How does a binder grip a surface where greasy side chains lie among charged and polar ones? Burying hydrocarbon is rewarding, but every polar group stripped of water needs a new partner. That is the problem posed by this site on the ligand binding domain of an archaeal AsnC/Lrp transcription regulator.

Target: MVRAIILVKSPKKLIAARLRKISSVSDSFPTSGQFDAVAIIDVKQLSQIKDVATLIQKISGVERTETMVEVQ

Starting nanobody: QVQLVESGGGSAQPGGSLRLSCAVSGSVFIVNNAGWFRQAPGKQRELVARIKNFNDKTNYADSVKGRFTISRDNGWNTVYLQSNSLKPEDSAVYYCNVGVFDSRPRELYDYWGQGTQVTVSS

Here is the predicted structure of the unmutated complex.
């Protein structure tokens, strides 16, 4: 399993509940600061992090994402 | 539109095996999860097995743990249920269920197959 955090910029919409519908998202909640929400994800392979980020980027209201992959 | 077609049902003897398949076609952007449900006459539909996309985490009904295995191909074009050590109480109509984000991913949509009969002789 590969663990990552995806930070989401969505200035006009609260989207944490929508992010939780994605099956690999173990938790999501709104944040303050430069981003508006975070999604904590578990995936089988590193390449699937990009797939999840691409899905999130297509959600209405999402302007950009930043990904932080857990290092061992 | 997404369509699900189950196959691989039929008759088996106690202790036997069947492999159920669910073909997924249509306008699918991303499969979120897939599962198998079953319903015997006079009973409520029950979850048998579920698998999540991106992490392949699985969940099984207690009555089938260790006997049944859910799987999928790499593209999520087909979802399988390998049903081993079959018992008469496994006799039911088995339904494939798939949650998808379609090509405009605003909501998660659930789709169901028509069902395939599994009959285990007593």
């Amino acid at each position: 399993m590969v663990r990552a955090i995806i930070l989401v910029k969505s200035p006009k919409k609260l989207i944490a509940a929508r992010l939780r519908k994605i099956s690999s998202v173990s938790d999501s909640f709104p944040t303050s600061g430069q981003f508006d929400a975070v999604a904590i994800i578990d995936v089988k392979q590193l390449s699937q992090i990009k797939d999840v980020a691409t899905l999130i980027q297509k959600i209405s209201g999402v302007e950009r994402t930043e990904t932080m992959v857990e290092v061992q | 539109q997404v369509q699900l077609v189950e196959s691989g049902g039929g008759s088996a003897q106690p202790g036997g095996s069947l492999r159920l398949s669910c073909a997924v076609s249509g306008s699918v952007f991303i499969v979120n999860n897939a599962g198998w449900f079953r319903q015997a006459p006079g009973k409520q539909r029950e979850l048998v097995a579920r698998i999540k996309n991106f992490n392949d985490k699985t969940n099984y009904a207690d009555s089938v743990k260790g006997r049944f295995t859910i799987s999928r191909d790499n593209g999520w074009n087909t979802v399988y249920l390998q049903s081993n050590s079959l018992k008469p109480e496994d006799s039911a109509v088995y339904y494939c269920n798939v949650g998808v984000f379609d090509s405009r991913p605003r909501e998660l949509y659930d789709y169901w197959g028509q069902g395939t009969q599994v009959t285990v002789s007593s």

Residues are numbered sequentially along each chain, not by an antibody scheme. All structures, and the effects of all substitutions, are computed rather than measured. Each mutant is built on and compared with the reference, the best design so far.

## Mutant 1

Problem: Is predicted binding worse or better with R106Q?

Solution: Better. In the binder's CDR3, Arg106 only grazes target Arg18, whereas Gln106 packs against target Leu55, Lys58 and Ile59, although binder Phe29 loses Leu55. A neutral side chain probably suits these positive surroundings better. This mutant becomes the reference.

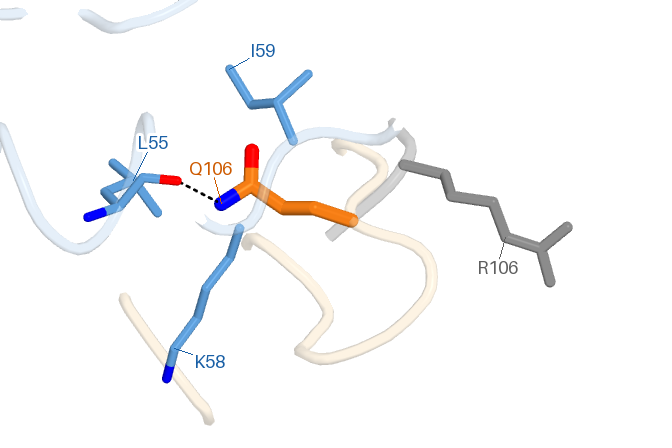
R106Q with target Leu55, Lys58 and Ile59, showing the old side chain in gray, the new in orange and target residues in blue. Each close-up shows one of several predicted models, with close polar atoms joined by dashes; the text counts only contacts that most of the models share.

## Mutant 2

Problem: Is K52Y tolerated without loss of predicted affinity?

Solution: No, some is lost. Either side chain at this CDR2 position rests on target Ser23. Binder Ile30 gains contact with target Leu55, but binder Asn55 loses its hydrogen bond to target Asp42, and binder Lys57 leaves target Met1. The ring may unsettle its own loop.

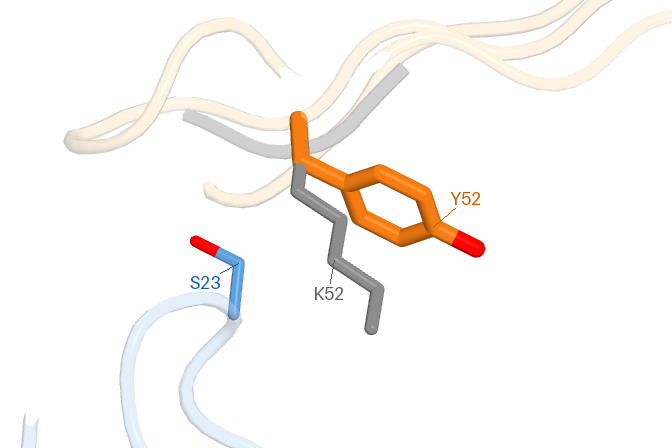
K52Y beside target Ser23.

## Mutant 3

Problem: True or false: N55D+S103W+R104L and the reference are predicted to bind about equally.

Solution: False; the mutant fares far worse, with no reliable placement on the target. Binder Ser103 and Arg104 have no lasting contacts to lose, but Asn55 touches target Met1 and hydrogen-bonds to the backbone of target Asp42. Aspartate cannot donate such a bond, making N55D a plausible but unproven culprit.

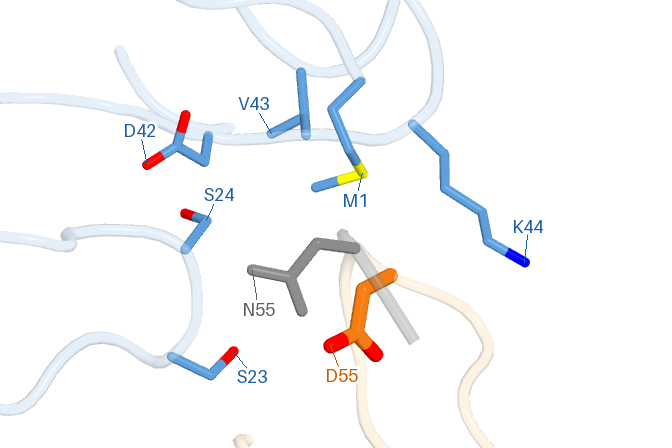
N55D near target Met1, Asp42, Val43 and Lys44.

## Mutant 4

Problem: What does N32S do to predicted binding?

Solution: It weakens it greatly, leaving no dependable binding mode. Asn32 in CDR1 hydrogen-bonds to the backbone of target Lys21 and Ser23, makes further bonds with Ser23, and packs against target Ile22 and Ser23. Serine is presumably too short, with too few bonding groups, to maintain this network.

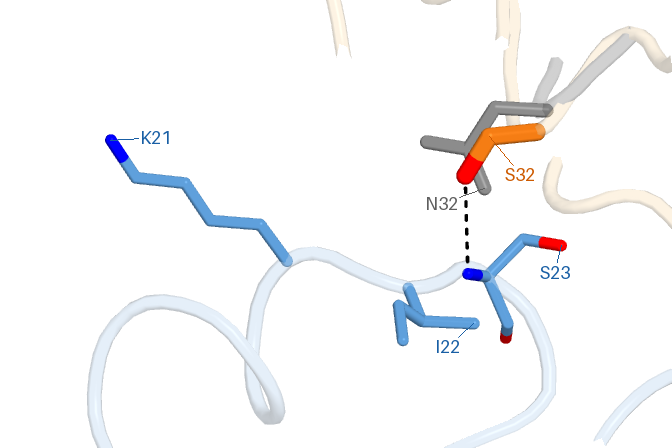
N32S with target Lys21, Ile22 and Ser23.

## Mutant 5

Problem: What is the verdict on F54Y?

Solution: Neutral, with predicted binding about unchanged. Like Phe54, this CDR2 tyrosine packs on target Ser24 and Val52 and bonds backbone to backbone with target Lys44, though it gives up target Leu55. The shared ring seems to be what counts. The reference keeps Phe54.

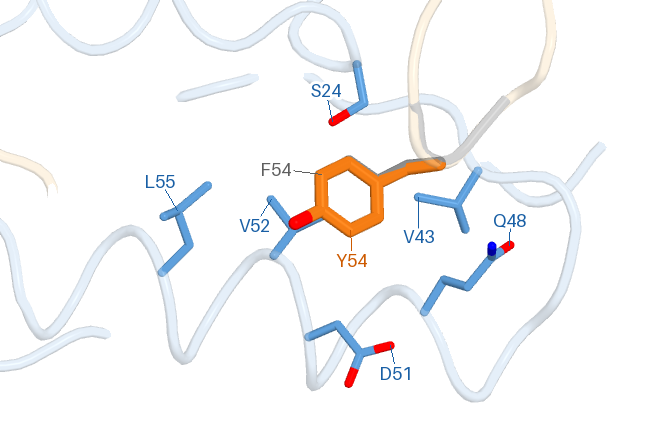
F54Y among target Ser24, Val52 and Leu55.

## Mutant 6

Problem: Is predicted binding worse or better with S103F+L108M?

Solution: Worse. In CDR3, Phe103 reaches target Leu55 and Lys58, which Ser103 does not, and Met108 presses on target Lys21, which Leu108 merely brushes. Binder Gln106 trades packing on target Ile59 for a bond to the Lys58 backbone. These mostly added contacts do not explain the decline.

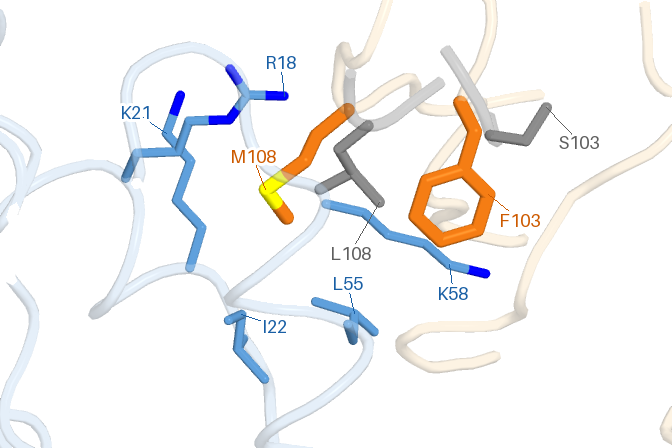
S103F+L108M with target Lys21, Leu55 and Lys58.

## Mutant 7

Problem: Is F29Y+I30V tolerated without loss of predicted affinity?

Solution: Yes, and it even improves. In the reference's CDR1, Phe29 has no stable contact and Ile30 only skims target Leu55. Tyr29 and Val30 both pack on that leucine, and the tyrosine hydrogen-bonds to target Lys58. Either substitution could be responsible, and both enter the reference.

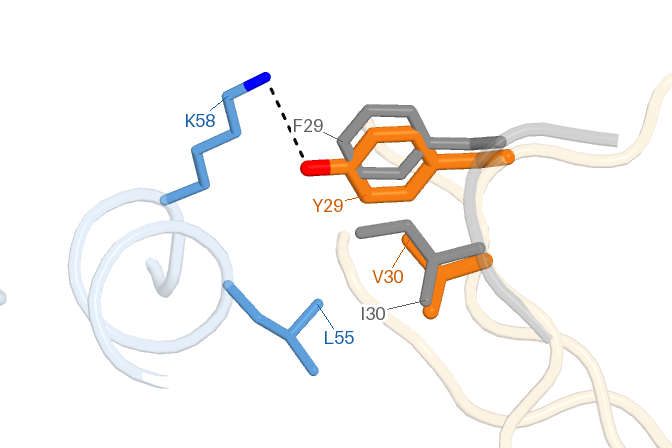
F29Y+I30V with target Leu55 and Lys58.

## Mutant 8

Problem: True or false: D56G leaves predicted binding about the same.

Solution: False; it is weaker. Glycine removes the packing and salt bridge between CDR2's Asp56 and target Lys44. Binder Asn55 also swaps its hydrogen bond to target Asp42 for simple packing, and binder Gln106 stops packing on target Leu55. Lost charge pairing and a looser loop may both contribute.

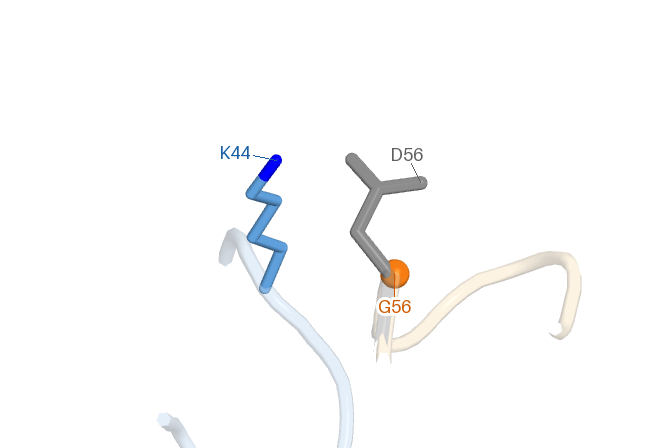
D56G beside target Lys44.

## Mutant 9

Problem: What does F101L do to predicted binding?

Solution: It weakens it sharply. Phe101 in CDR3 lies against target Ile22 and Leu55, while leucine makes only glancing contact with target Arg18 and Leu55. Binder Gln106 also loses its hold on Leu55. Hydrophobicity alone seems insufficient without the ring's reach and shape.

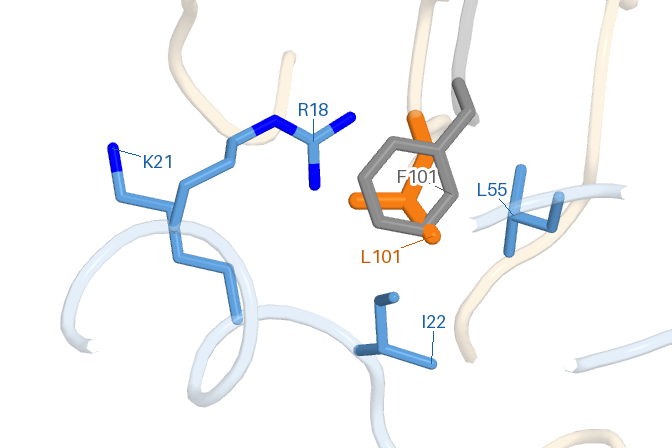
F101L with target Arg18, Ile22 and Leu55.

## Mutant 10

Problem: What is the verdict on P105T+Q106F+Y109A?

Solution: Favourable: predicted binding improves. Binder positions 105 and 109 make no sustained target contact before or after. Gln106's bonds to target Arg18 and Leu55 give way to Phe106 packing on target Lys58. Binder Leu108 settles onto target Lys21, while Tyr29 loses its bond to Lys58. A ring against lysine's hydrocarbon stem may help, but so might a reshaped CDR3. All three substitutions join the reference.

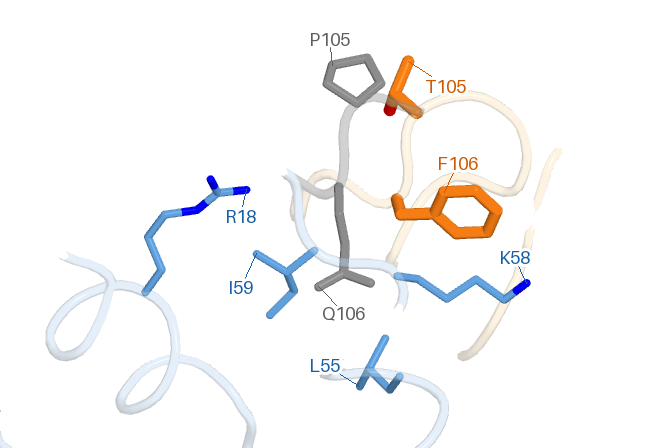
Q106F and P105T with target Arg18, Leu55, Lys58 and Ile59.

## Mutant 11

Problem: Is predicted binding worse or better with Y29P+D56E?

Solution: Much worse. Binder Glu56 preserves the salt bridge to target Lys44, but Pro29 abandons the tyrosine's packing on target Leu55 and Lys58. Binder Asn55 loses target Met1 and Asp42, and extra packing by Phe54 and Phe106 does not compensate. Either substitution could be costly.

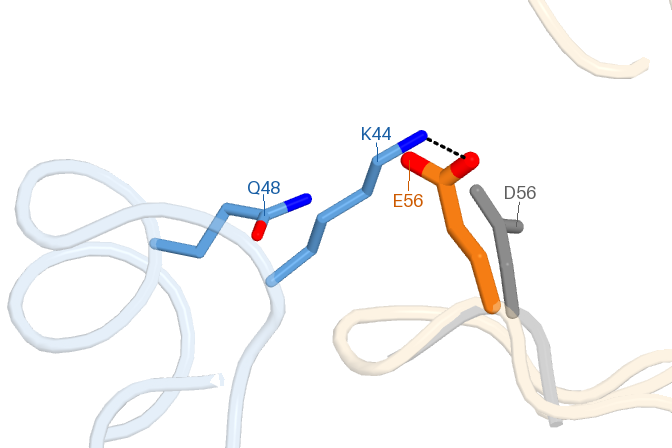
D56E with target Lys44 and Gln48.

## Mutant 12

Problem: Is Y29F+F106G tolerated without loss of predicted affinity?

Solution: No, much is lost. Binder Phe29 fails to hold target Leu55 and Lys58 as tyrosine does, and Gly106 leaves Lys58, scarcely reaching target Arg18 and Ile59. Uncovering Lys58 from both loops is a likely cause.

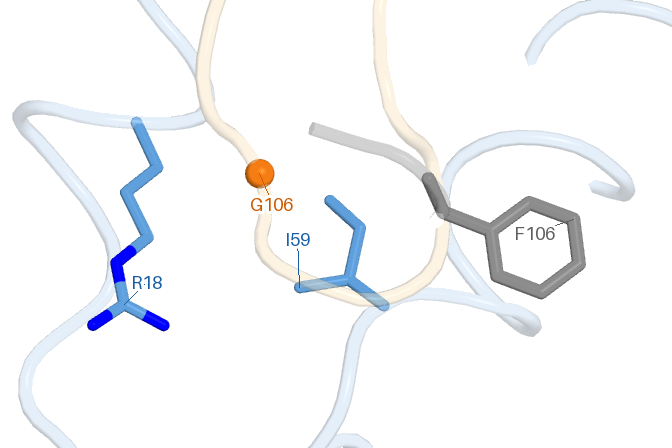
F106G near target Arg18 and Ile59, with the old binder overlaid on the new pose.

## Mutant 13

Problem: True or false: N53S+F106L+L108Y and the reference are predicted to bind about equally.

Solution: False; the mutant does far worse and finds no credible pose. Binder Asn53 bonds to target Ser23 through its backbone, which serine could in principle retain. Phe106 and Leu108 cover target Lys58 and Lys21, so their altered shapes may matter, but blame cannot be assigned.

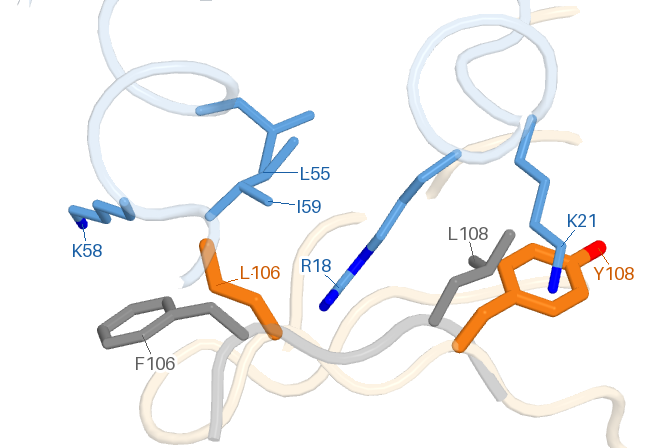
F106L+L108Y with target Arg18, Lys21 and Lys58.

## Mutant 14

Problem: What does N32R+F54M do to predicted binding?

Solution: It weakens it severely, and the complex becomes uncertain. Long, positive arginine is probably a poor replacement for binder Asn32 beside target Lys21 and Ser23. Methionine, meanwhile, lacks the flat face that binder Phe54 presents to target Ser24, Val52 and Leu55.

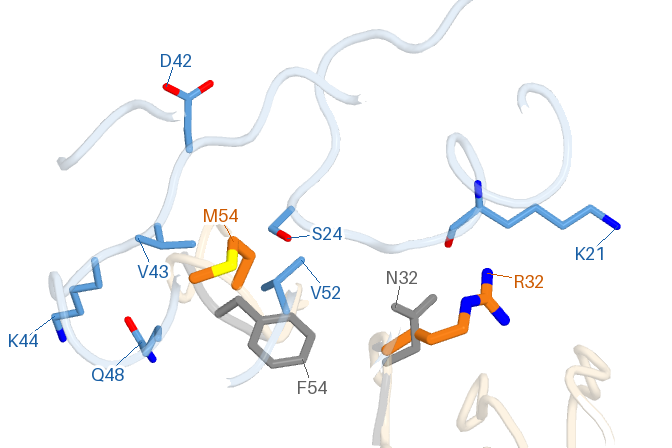
N32R+F54M placed on the earlier design's pose, near target Lys21, Ser24, Lys44 and Val52.

## Mutant 15

Problem: What is the verdict on Y29W+N55D+K57S?

Solution: Very unfavourable for predicted binding, and the binder shifts. Its Trp29 meets target Ile5, Ile40 and Glu70 instead of Leu55 and Lys58. Binder Asp55 and Ser57 lose their predecessors' contacts around target Met1, while Asn32 and Phe54 shed some of theirs. The new tryptophan contacts apparently cannot replace the original fit.

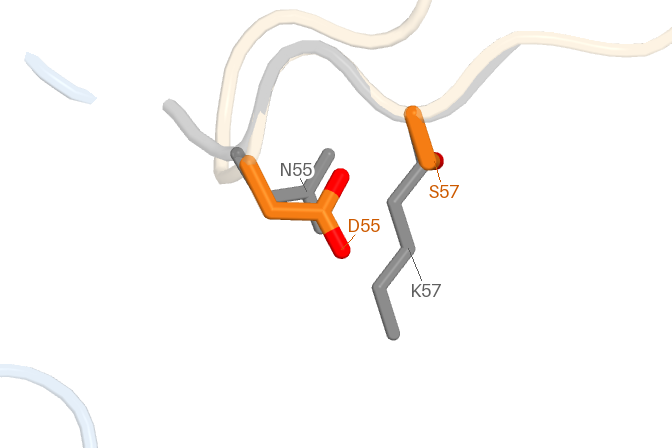
N55D+K57S with the old binder overlaid on the new pose and no target residue near enough to draw.

## Mutant 16

Problem: Is predicted binding worse or better with F106R?

Solution: Far worse, with no trustworthy pose. Restoring the starting arginine replaces the binder's ring on target Lys58 with a like charge, suggesting repulsion and lost packing. The starting design does dock with Arg106, so the surrounding sequence probably matters too.

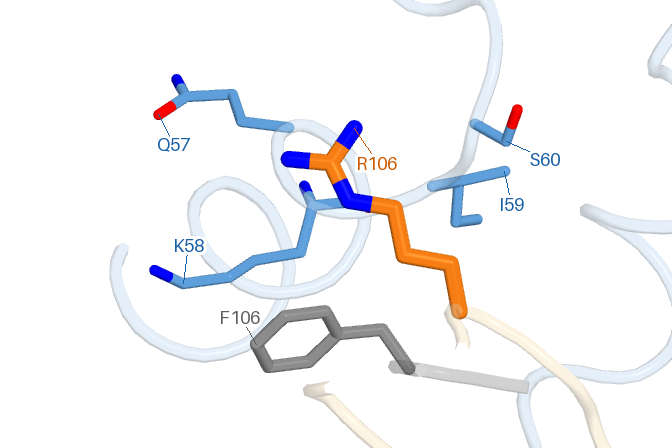
F106R placed on the earlier design's pose, near target Gln57, Lys58, Ile59 and Ser60.

## Mutant 17

Problem: Is F54I+N55Q+F106L tolerated without loss of predicted affinity?

Solution: No, the loss is large and the docking unresolved. The binder gives up its rings on target Val52 and Lys58, while glutamine lengthens the amide that bonds to target Asp42. Each substitution conserves chemical character but changes shape, and any could spoil the fit.

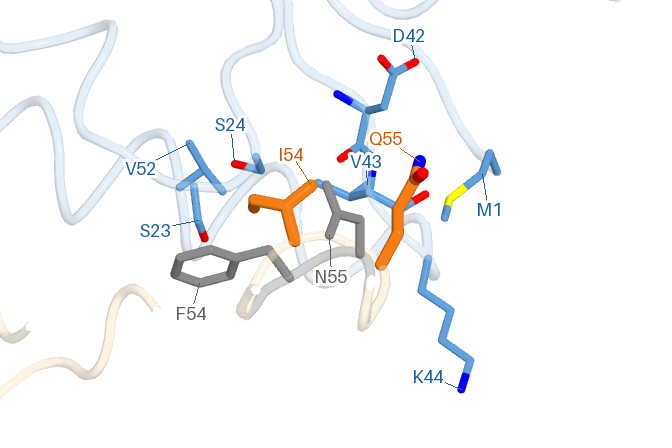
F54I+N55Q placed on the earlier design's pose, near target Met1, Ser24, Asp42 and Val52.

## Mutant 18

Problem: True or false: N32Q+F54V leaves predicted binding about the same.

Solution: False; it is much weaker, with no convincing complex. Glutamine's extra carbon may push binder residue 32's amide out of register with target Lys21 and Ser23. Valine is probably too small to span target Ser24, Val52 and Leu55 as binder Phe54 does. Their effects cannot be separated.

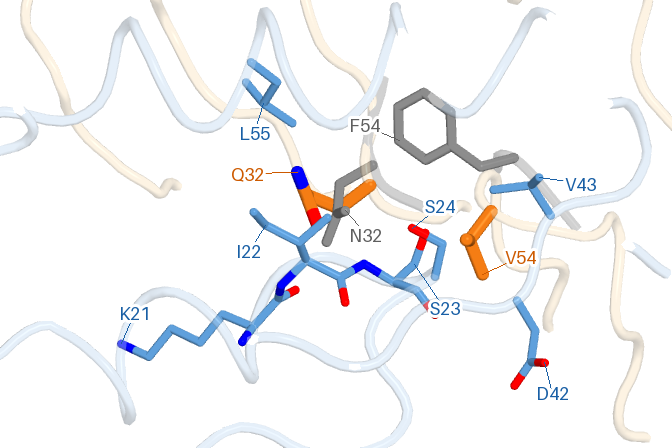
N32Q+F54V placed on the earlier design's pose, near target Lys21, Ser23, Ser24 and Leu55.

## Mutant 19

Problem: What does Y29S+F54N+N55Y do to predicted binding?

Solution: It weakens it drastically, and no clear pose emerges. Small polar groups replace the two binder rings on target Leu55, and a bulky ring replaces the amide beside target Met1, Asp42 and Val43. Lost packing and crowding are both plausible causes.

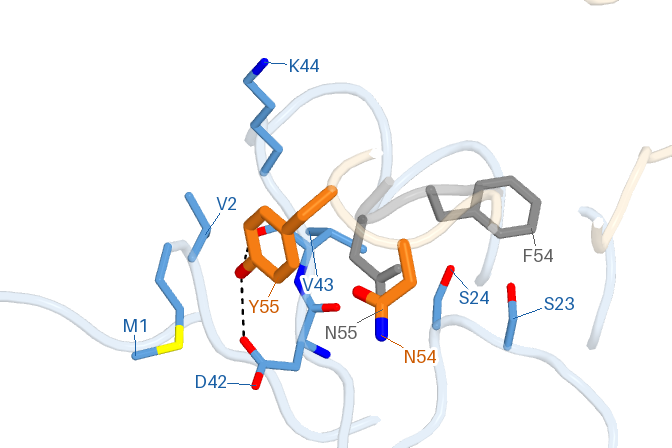
F54N+N55Y with target Met1, Ser24, Asp42 and Val43.

## The resulting design

The best design is mutant 10, which differs from the start by F29Y+I30V+P105T+R106F+Y109A. It is predicted to bind far better, with a confidently modelled interface.

Final sequence: QVQLVESGGGSAQPGGSLRLSCAVSGSVYVVNNAGWFRQAPGKQRELVARIKNFNDKTNYADSVKGRFTISRDNGWNTVYLQSNSLKPEDSAVYYCNVGVFDSRTFELADYWGQGTQVTVSS

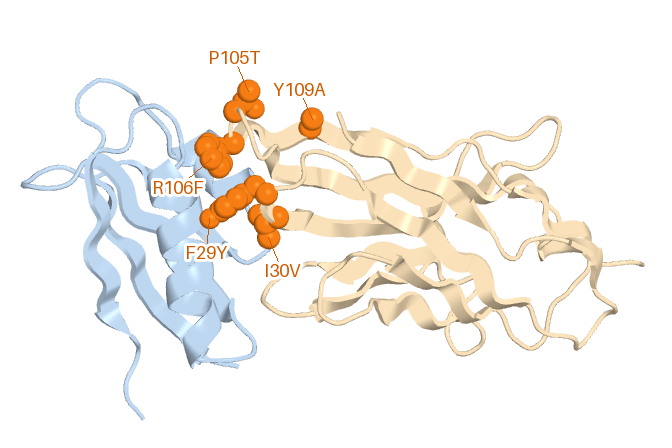
The final complex, with the target pale blue, the binder pale orange and side chains that differ from the start as orange spheres.

## What this target wants

The predictions favour hydrophobic cover for target Ile22, Val52, Leu55 and the stem of Lys58. The binder supplies it with phenylalanine at 101, phenylalanine or tyrosine at 54, and Tyr29, Val30 and Phe106, although these last three arrive only alongside other substitutions.

They also favour short, well-placed polar groups on the binder: Asn32 against the target loop from Lys21 to Ser23, Asn55 at the backbone of target Asp42, and Asp56 opposite target Lys44. Binder Lys52 fares better than tyrosine beside target Ser23, and binder Glu107 pairs with target Arg18 in the final model, though its contribution is untested.

Single substitutions argue against arginine at binder position 106, serine at 32, leucine at 101 and glycine at 56. Combined ones caution, less conclusively, against non-aromatic residues at 54, replacing Asn55, and adding bulk at 103. Extra contacts alone do not ensure better predicted binding.